# Refining an antibody Fv against a Cetobacterium glutaredoxin

The target was a glutaredoxin family protein from Cetobacterium, possibly a single domain of it. Its site combined a helical patch around a pair of neighbouring isoleucine and lysine side chains, a loop bearing an arginine, and an exposed strand leading into another helix.

Target sequence: MKIILFTLPTCKYCIPAKELLNDRKDIKIINLESHEELAIKYGIRSVPTLIEERCNEFKSYVGLDQIQEFIKKNTYSKPCCKDN

Starting Fv: VH: QVQLQQPGADLVRPGVSVKLSCKASGYTFTSYNINWVKQRPGQGLEWIGMIRSSDGAKRLSQKFKDKATLTVDKSSSTAYMQLSSPTSEDSAVYYCARFSFLKPDEGYWGQGTLVTVSA VL: DIVLTQSPASLTVSLGQRATISCRASKSFEYVDPPDLEWYQQKPGQPPKLLIYRASNLASGIPARFSGSGSRTDFTLTINPVEADDVATYYCQQGVNPSLTFGGGTKLEIK

Computed backbone of the complex, before any changes:
């Protein structure tokens, strides 16, 4: 499972989103200004957006309020693994 | 130039799974996601889910998680949606689409496939 | 899911007049920048066509008589002046988790 926070430099709510996730070393923060291809890949339509990706599925948390809901779940990233 | 080609119609018997196709052309297929949208006759639009063409990672609407299965075939630049156990409620037009994202005018729609489940 | 409620469900106007279509979201887009709300036009037998993206940006090739506005929970599509080619159903759409959702649609008819 990968966890990625997508941001833009001029984004009003991106600084608070980074601060909420400051302690999370398992979360990668990506500035979309230099990574437009990733916005397309993950279907990013707005910032801040947090993506939680598990194997063949991904879930998005769009905006500061949904990122706060993600934090309440207390979810941590881990390598993708098969169930058998 | 960008095109999403869908068959115009598919007649389906109840309970027999059907697999709908969406063939992409005019762009690099693996660089974009494909979305699927349902529209019943005379009714509005419902998002089913989307699939990342590069590796098949997907996001499904909760309503359709047990009804629809999304796949891609990169070698043919084709996305698929399979409807399991079709009923009359599944009779609809099904669109594939590349939705608009951060940049303007990146949204494209197929012409839709009319699925009719015989009662 | 975020529910989008459009009003009115149908609208009849005279040619050359102004049409106003409302879309209200069940949750505010306050915590995103910009708001992820789109407007689509759909004519019978055709796929939806993008008119407005991110609440207020006119899509390429769309006439300037179409405009969008709004923020938070309340968004508006305006057609001014209305032309015969505008007979269609109009949908708002949002892309906020957990699902993309569409409004119920507004049919525009000409007297």
């Amino acid at each position: 499972m990968k966890i990625i926070l997508f941001t833009l430099p001029t984004c009003k709510y991106c600084i608070p989103a980074k601060e909420l996730l400051n302690d999370r070393k398992d979360i990668k923060i990506i500035n979309l200004e230099s990574h437009e291809e990733l916005a397309i890949k993950y279907g990013i339509r707005s910032v801040p957006t947090l993506i939680e990706e598990r194997c063949n599925e991904f879930k998005s948390y769009v905006g500061l309020d949904q990122i706060q809901e993600f934090i309440k779940k207390n979810t941590y990233s881990k390598p993708c693994c098969k169930d058998n | 130039q960008v095109q999403l080609q869908q068959p115009g119609a598919d007649l389906v018997r109840p309970g027999v799974s059907v697999k709908l196709s969406c063939k992409a052309s005019g762009y690099t297929f693996t660089s974009y996601n494909i979305n699927w949208v349902k529209q019943r006759p005379g009714q509005g639009l419902e998002w089913i889910g989307m699939i990342r063409s590069s590796d098949g990672a997907k996001r499904l609407s909760q309503k359709f998680k047990d009804k629809a299965t999304l796949t891609v075939d990169k070698s043919s630049s084709t996305a698929y949606m399979q409807l399991s156990s079709p009923t009359s409620e599944d009779s609809a037009v099904y669109y594939c689409a590349r939705f608009s994202f951060l940049k303007p005018d990146e949204g494209y729609w197929g012409q839709g496939t009319l699925v009719t489940v015989s009662a | 899911d975020i529910v989008l409620t459009q009003s009115p469900a149908s609208l009849t106007v005279s040619l050359g007049q102004r049409a106003t279509i409302s879309c209200r979201a069940s949750k505010s887009f306050e915590y995103v920048d910009p708001p992820d709300l789109e407007w689509y036009q759909q004519k019978p037998g055709q796929p939806p066509k993008l008119l407005i993206y991110r609440a207020s940006n006119l899509a390429s090739g769309i006439p300037a008589r179409f405009s969008g506005s709004g923020s938070r929970t309340d968004f508006t599509l305006t057609i001014n002046p209305v032309e015969a080619d505008d007979v269609a159903t109009y949908y708002c759409q949002q892309g906020v988790n957990p699902s993309l959702t569409f409004g119920g649609g507004t049919k525009l008819e000409i007297k």

Nothing here was measured: all structures were modelled, and each effect came from comparing computed interfaces. Every round mutated the best design so far, called the reference. Numbering is sequential along each chain, and residues marked heavy or light belong to the antibody.

## Round 1: heavy S31V/M50Y, light D33V

This variant's predicted affinity for the target decreased, and it could not be placed reliably. Heavy Met50 had packed against target Phe58, while heavy Ser31 and light Asp33 made only glancing contacts. A rigid tyrosine may have crowded Phe58, but the three effects could not be separated.

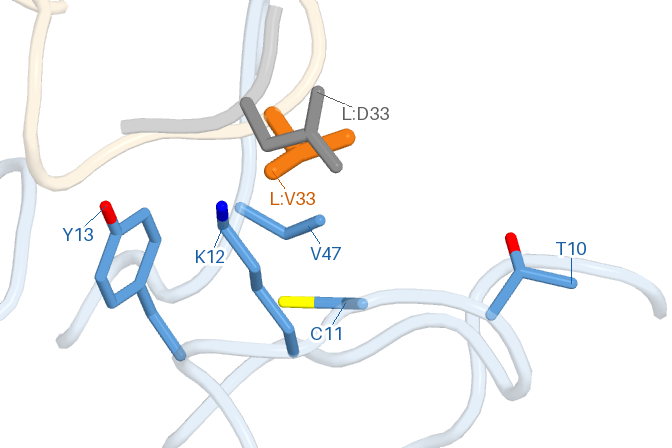
Light D33V near target Cys11, Lys12 and Val47, with the old side chain gray, the new one orange and the target blue. These views use one predicted model apiece and draw its polar contacts as dashes; some don't hold up in repeat predictions, and the text doesn't count them.

## Round 2: light N97Y

The computed outcome of light N97Y was no change in engagement. The asparagine in CDR-L3 had grazed target Gln66. Tyrosine packed against it and hydrogen-bonded to target Asp65, yet these extra contacts brought no advantage.

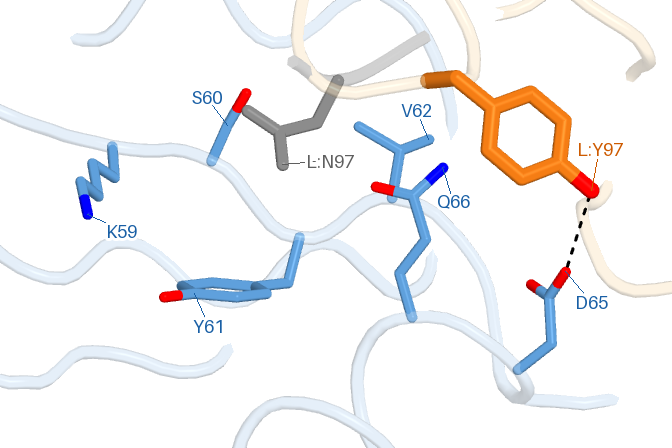
Light N97Y beside target Asp65 and Gln66.

## Round 3: light Y31V

This CDR-L1 substitution was neutral for predicted affinity. Valine gave up packing on target Tyr13 and Leu64 but kept the backbone hydrogen bond to Leu64, suggesting that the main chain mattered more than the ring.

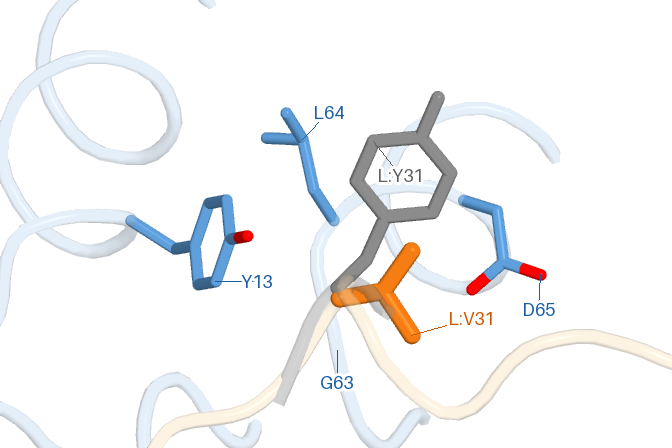
Light Y31V with target Tyr13, Gly63, Leu64 and Asp65.

## Round 4: heavy R59K

With heavy R59K, the Fv was expected to bind about equally well. Like arginine, lysine in this CDR-H2 position lay against target Phe58 and hydrogen-bonded to target Ser60, as suits another long chain with a polar tip.

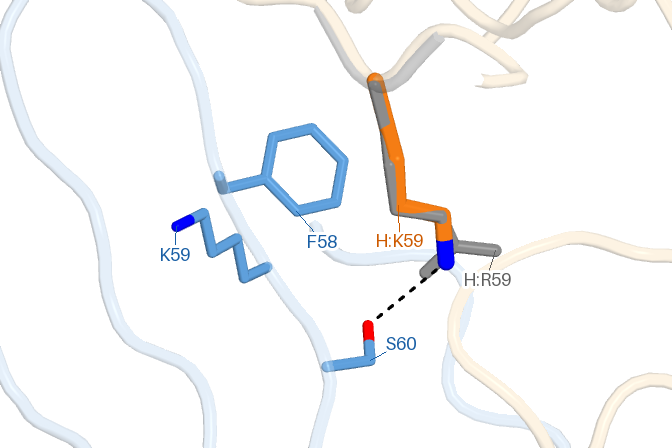
Heavy R59K beside target Phe58 and Ser60.

## Round 5: heavy K58L/E106L, light L100F

Predicted affinity was maintained. Heavy Leu58 preserved the backbone hydrogen bonds to target Asn56 and Phe58, which did not require a lysine side chain. Heavy position 106 stayed clear of the target, and light Phe100 turned a marginal contact with target Arg45 into packing.

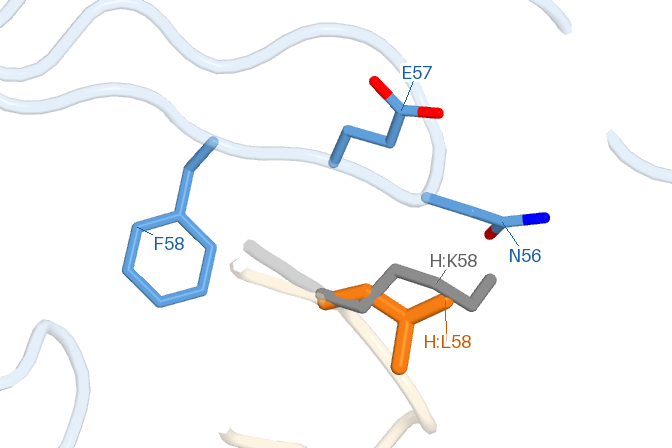
Heavy K58L alongside target Asn56, Glu57 and Phe58.

## Round 6: heavy R52D/K58T, light E30I

The modelled outcome was a loss, with no dependable binding geometry. Heavy Arg52 in CDR-H2 had packed on target Lys41 and formed a salt bridge with target Glu53, so aspartate probably replaced attraction to Glu53 with repulsion. The other mutations could also have contributed, since both positions had made backbone-mediated hydrogen bonds.

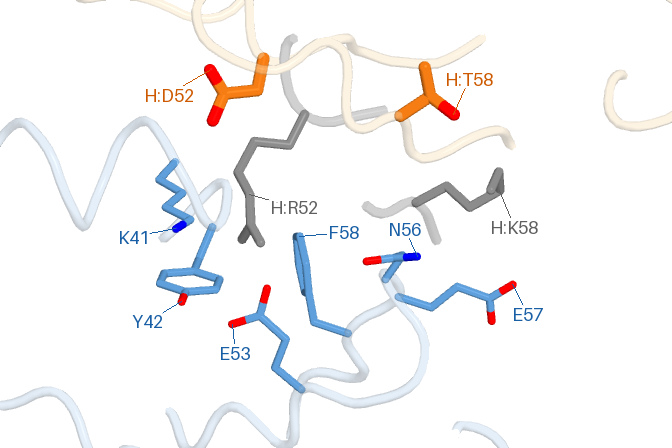
Heavy R52D/K58T near target Lys41, Glu53, Asn56 and Phe58.

## Round 7: heavy R52Q/K58T, light D36E

These substitutions reduced predicted affinity and left the complex uncertain. Neutral glutamine could not reproduce the salt bridge to target Glu53, and light Glu36 lengthened an acid that had paired with target Arg45. Because heavy K58T also appeared in round 6, losing heavy Arg52 was only one possible shared cause.

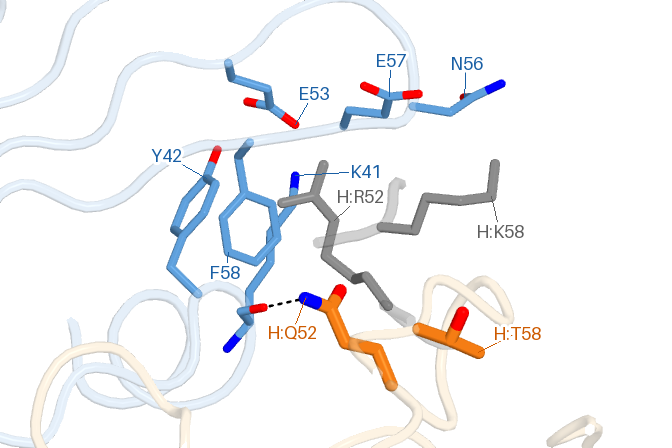
Heavy R52Q/K58T near target Lys41, Glu53, Asn56 and Phe58.

## Round 8: heavy D55P

With heavy D55P, the Fv was predicted to bind worse, and no convincing arrangement emerged. The aspartate had sat close to target Glu53, a like charge. Proline removed that repulsion, but its constrained backbone may have distorted the CDR-H2 turn.

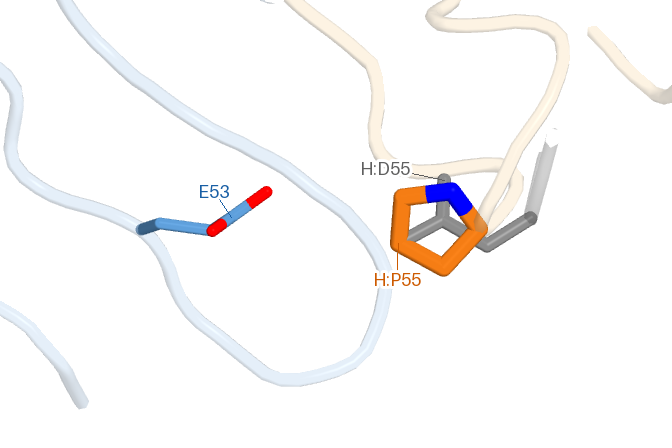
Heavy D55P near target Glu53.

## Round 9: heavy S31D/G56H, light G95E

The variant's computed affinity held steady. Both heavy positions remained peripheral, while light Glu95 in CDR-L3 added a salt bridge to target Arg45. That arginine already paired with light Asp36 and Glu38, so another acid may have had little to offer.

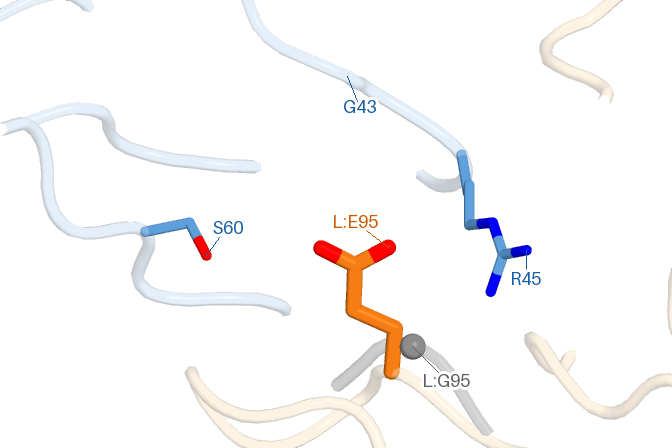
Light G95E with target Gly43, Arg45 and Ser60.

## Round 10: heavy Y32F/A57V, light Y31W

The predicted outcome was no change. Heavy Phe32 still packed on target Ile40 without the hydroxyl, and light Trp31 reproduced the tyrosine's contacts, including the backbone bond to target Leu64. Heavy Val57 kept target Phe58, although both it and heavy Lys58 lost contact with target Asn56.

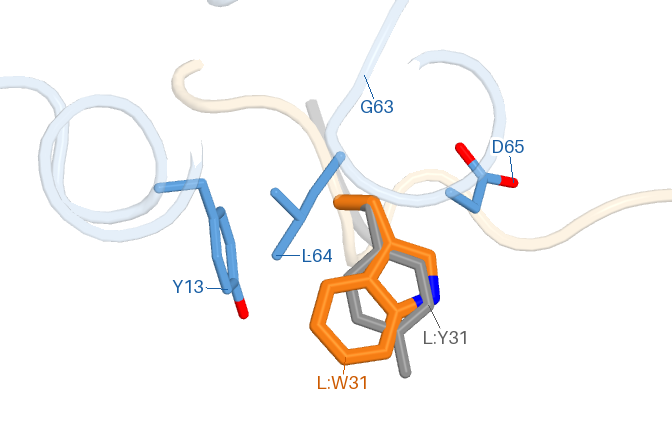
Light Y31W with target Tyr13, Gly63, Leu64 and Asp65.

## Round 11: heavy R59Y, light D36Q/Q93W

This combination was neutral for modelled affinity. Heavy Tyr59 kept packing on target Phe58 but lost the hydrogen bond to target Ser60. Light Gln36 traded its salt bridge with target Arg45 for a bond to that residue's backbone, and light Trp93 left Arg45 altogether. New packing by light Pro34 and Pro98 may have compensated.

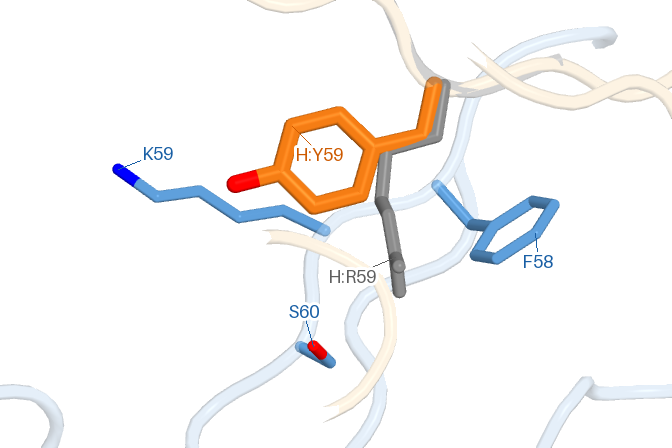
Heavy R59Y beside target Phe58, Lys59 and Ser60.

## Round 12: heavy G56N, light E38K/R54E

With these mutations, the Fv was expected to bind worse, and its placement became unreliable. Light Glu38 had formed a salt bridge with target Arg45, and light Arg54 had hydrogen-bonded to its backbone. Reversing both charges probably disrupted these interactions, although a contribution from heavy G56N at the rim could not be excluded.

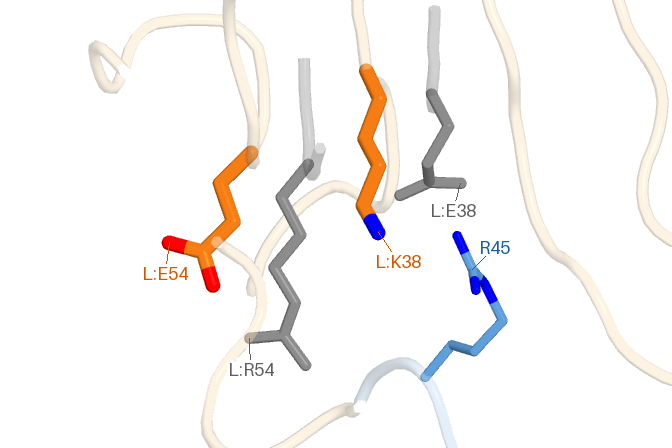
Light E38K/R54E around target Arg45.

## Round 13: heavy F101Y

Predicted affinity increased, and this variant became the reference. In CDR-H3, phenylalanine had packed on target Gly43, Ile44 and Arg45. Tyrosine kept Gly43 and reached target Ile40, while heavy Lys103 gained packing on target Glu36. No hydrogen bond from the new hydroxyl was evident, so the gain may have come from repositioning the ring toward the helix.

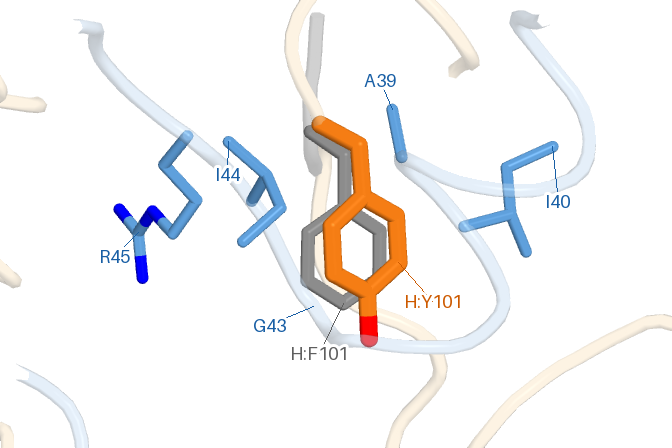
Heavy F101Y among target Ile40, Gly43, Ile44 and Arg45.

## Round 14: light N97G

The computed outcome of light N97G was a large improvement, and it was carried forward. The contacts did not explain this: glycine only brushed target Gln66, as asparagine had, and light Pro34 lost a hydrogen bond to target Ser46. Since tyrosine here had been neutral, glycine's backbone freedom may have let CDR-L3 settle more favorably.

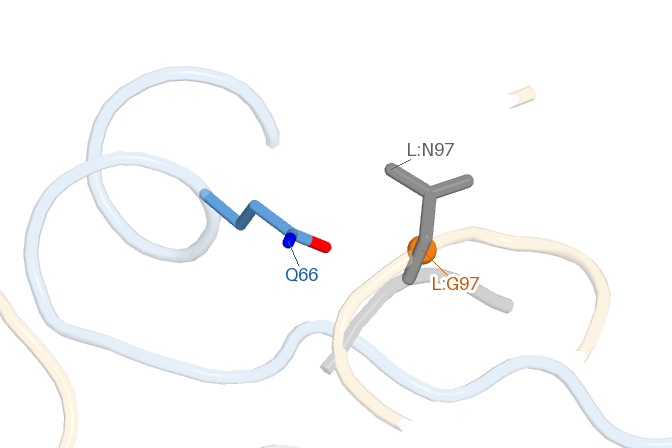
Light N97G near target Gln66.

## Round 15: heavy G56S/P104A/D105G

These substitutions enhanced predicted affinity and gave a new reference. Heavy Ser56 only skimmed target Asn56, and neither mutated CDR-H3 position held a lasting contact. Elsewhere, light Pro34 regained its bond to target Ser46, light Glu38 packed on target Arg45, and light Arg54 bonded to the Arg45 backbone, while heavy Tyr101 and Leu102 shed some packing. A more flexible CDR-H3 may have allowed this adjustment, but no mutation could be credited alone.

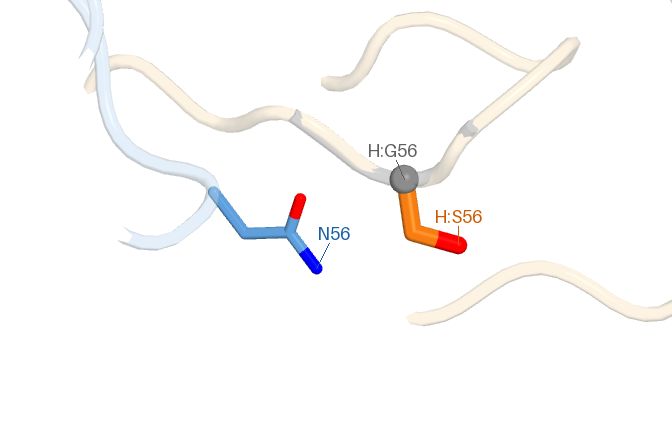
Heavy G56S beside target Asn56.

## Round 16: heavy R52N/A57S/Y101F

With these mutations, the Fv was predicted to bind worse, so the reference stayed. Heavy Asn52 lost the salt bridge to target Glu53, the packing on target Lys41 and Tyr42, and the bond to the Lys41 backbone. Light Arg54 also left target Arg45. New bonds, including heavy Ser57 to Glu53 and heavy Asp55 to Lys41, did not make up the difference. Heavy Phe101 kept the tyrosine's packing on target Glu36 and Ile40, making R52N the likelier cause, though the reversion may have contributed.

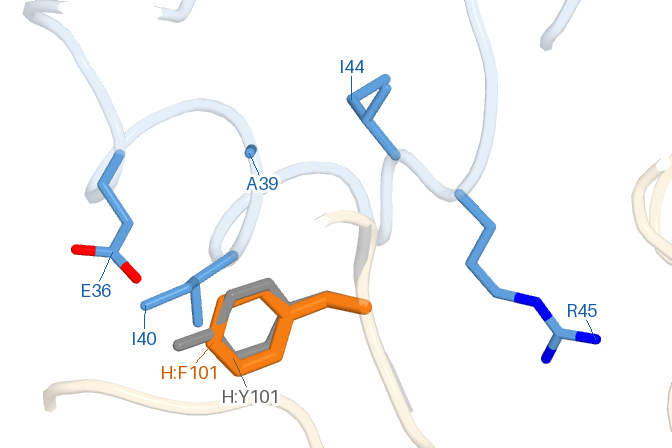
Heavy Y101F with target Glu36, Ile40, Ile44 and Arg45.

## The final design

The best design came from round 15 and carried heavy G56S/F101Y/P104A/D105G and light N97G. Its predicted binding was far better than that of the start, and its interface was modelled with confidence.

Final Fv: VH: QVQLQQPGADLVRPGVSVKLSCKASGYTFTSYNINWVKQRPGQGLEWIGMIRSSDSAKRLSQKFKDKATLTVDKSSSTAYMQLSSPTSEDSAVYYCARFSYLKAGEGYWGQGTLVTVSA VL: DIVLTQSPASLTVSLGQRATISCRASKSFEYVDPPDLEWYQQKPGQPPKLLIYRASNLASGIPARFSGSGSRTDFTLTINPVEADDVATYYCQQGVGPSLTFGGGTKLEIK

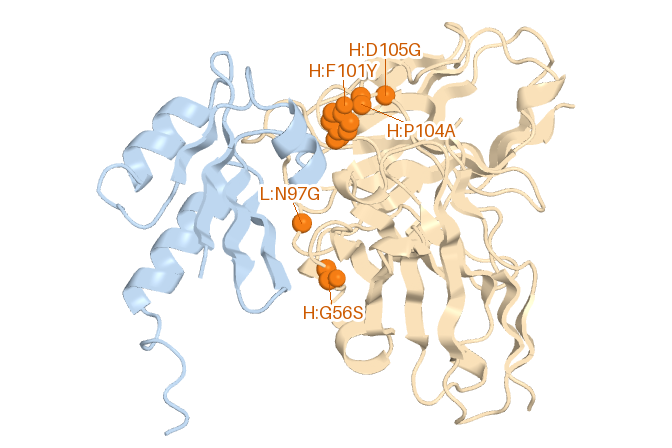
The final complex, with the target pale blue, the Fv pale orange and side chains that differ from the start as orange spheres.

## What this target wants

The predictions favored acidic partners for target Arg45, supplied by light Asp36 and Glu38, with light Arg54 bonding to its backbone. They favored a long, positive side chain at heavy 52 to reach target Lys41 and Glu53; every variant replacing that arginine fared worse, though always with other mutations present. Target Ile40 suited aromatic rings at heavy 32 and 101, preferably tyrosine at 101, and target Phe58 was covered by heavy Met50, Ala57 and Arg59.

Backbone hydrogen bonds from light 31 and heavy 58 survived side-chain changes, and heavy 59 accepted lysine or tyrosine. The computed gains also favored small residues away from the main contacts, above all glycine at light 97, whereas simply adding contacts often achieved nothing.

The models argued against proline at heavy 55 and, less directly, against reversing the charges at light 38 and 54, or placing tyrosine at heavy 50 or threonine at heavy 58.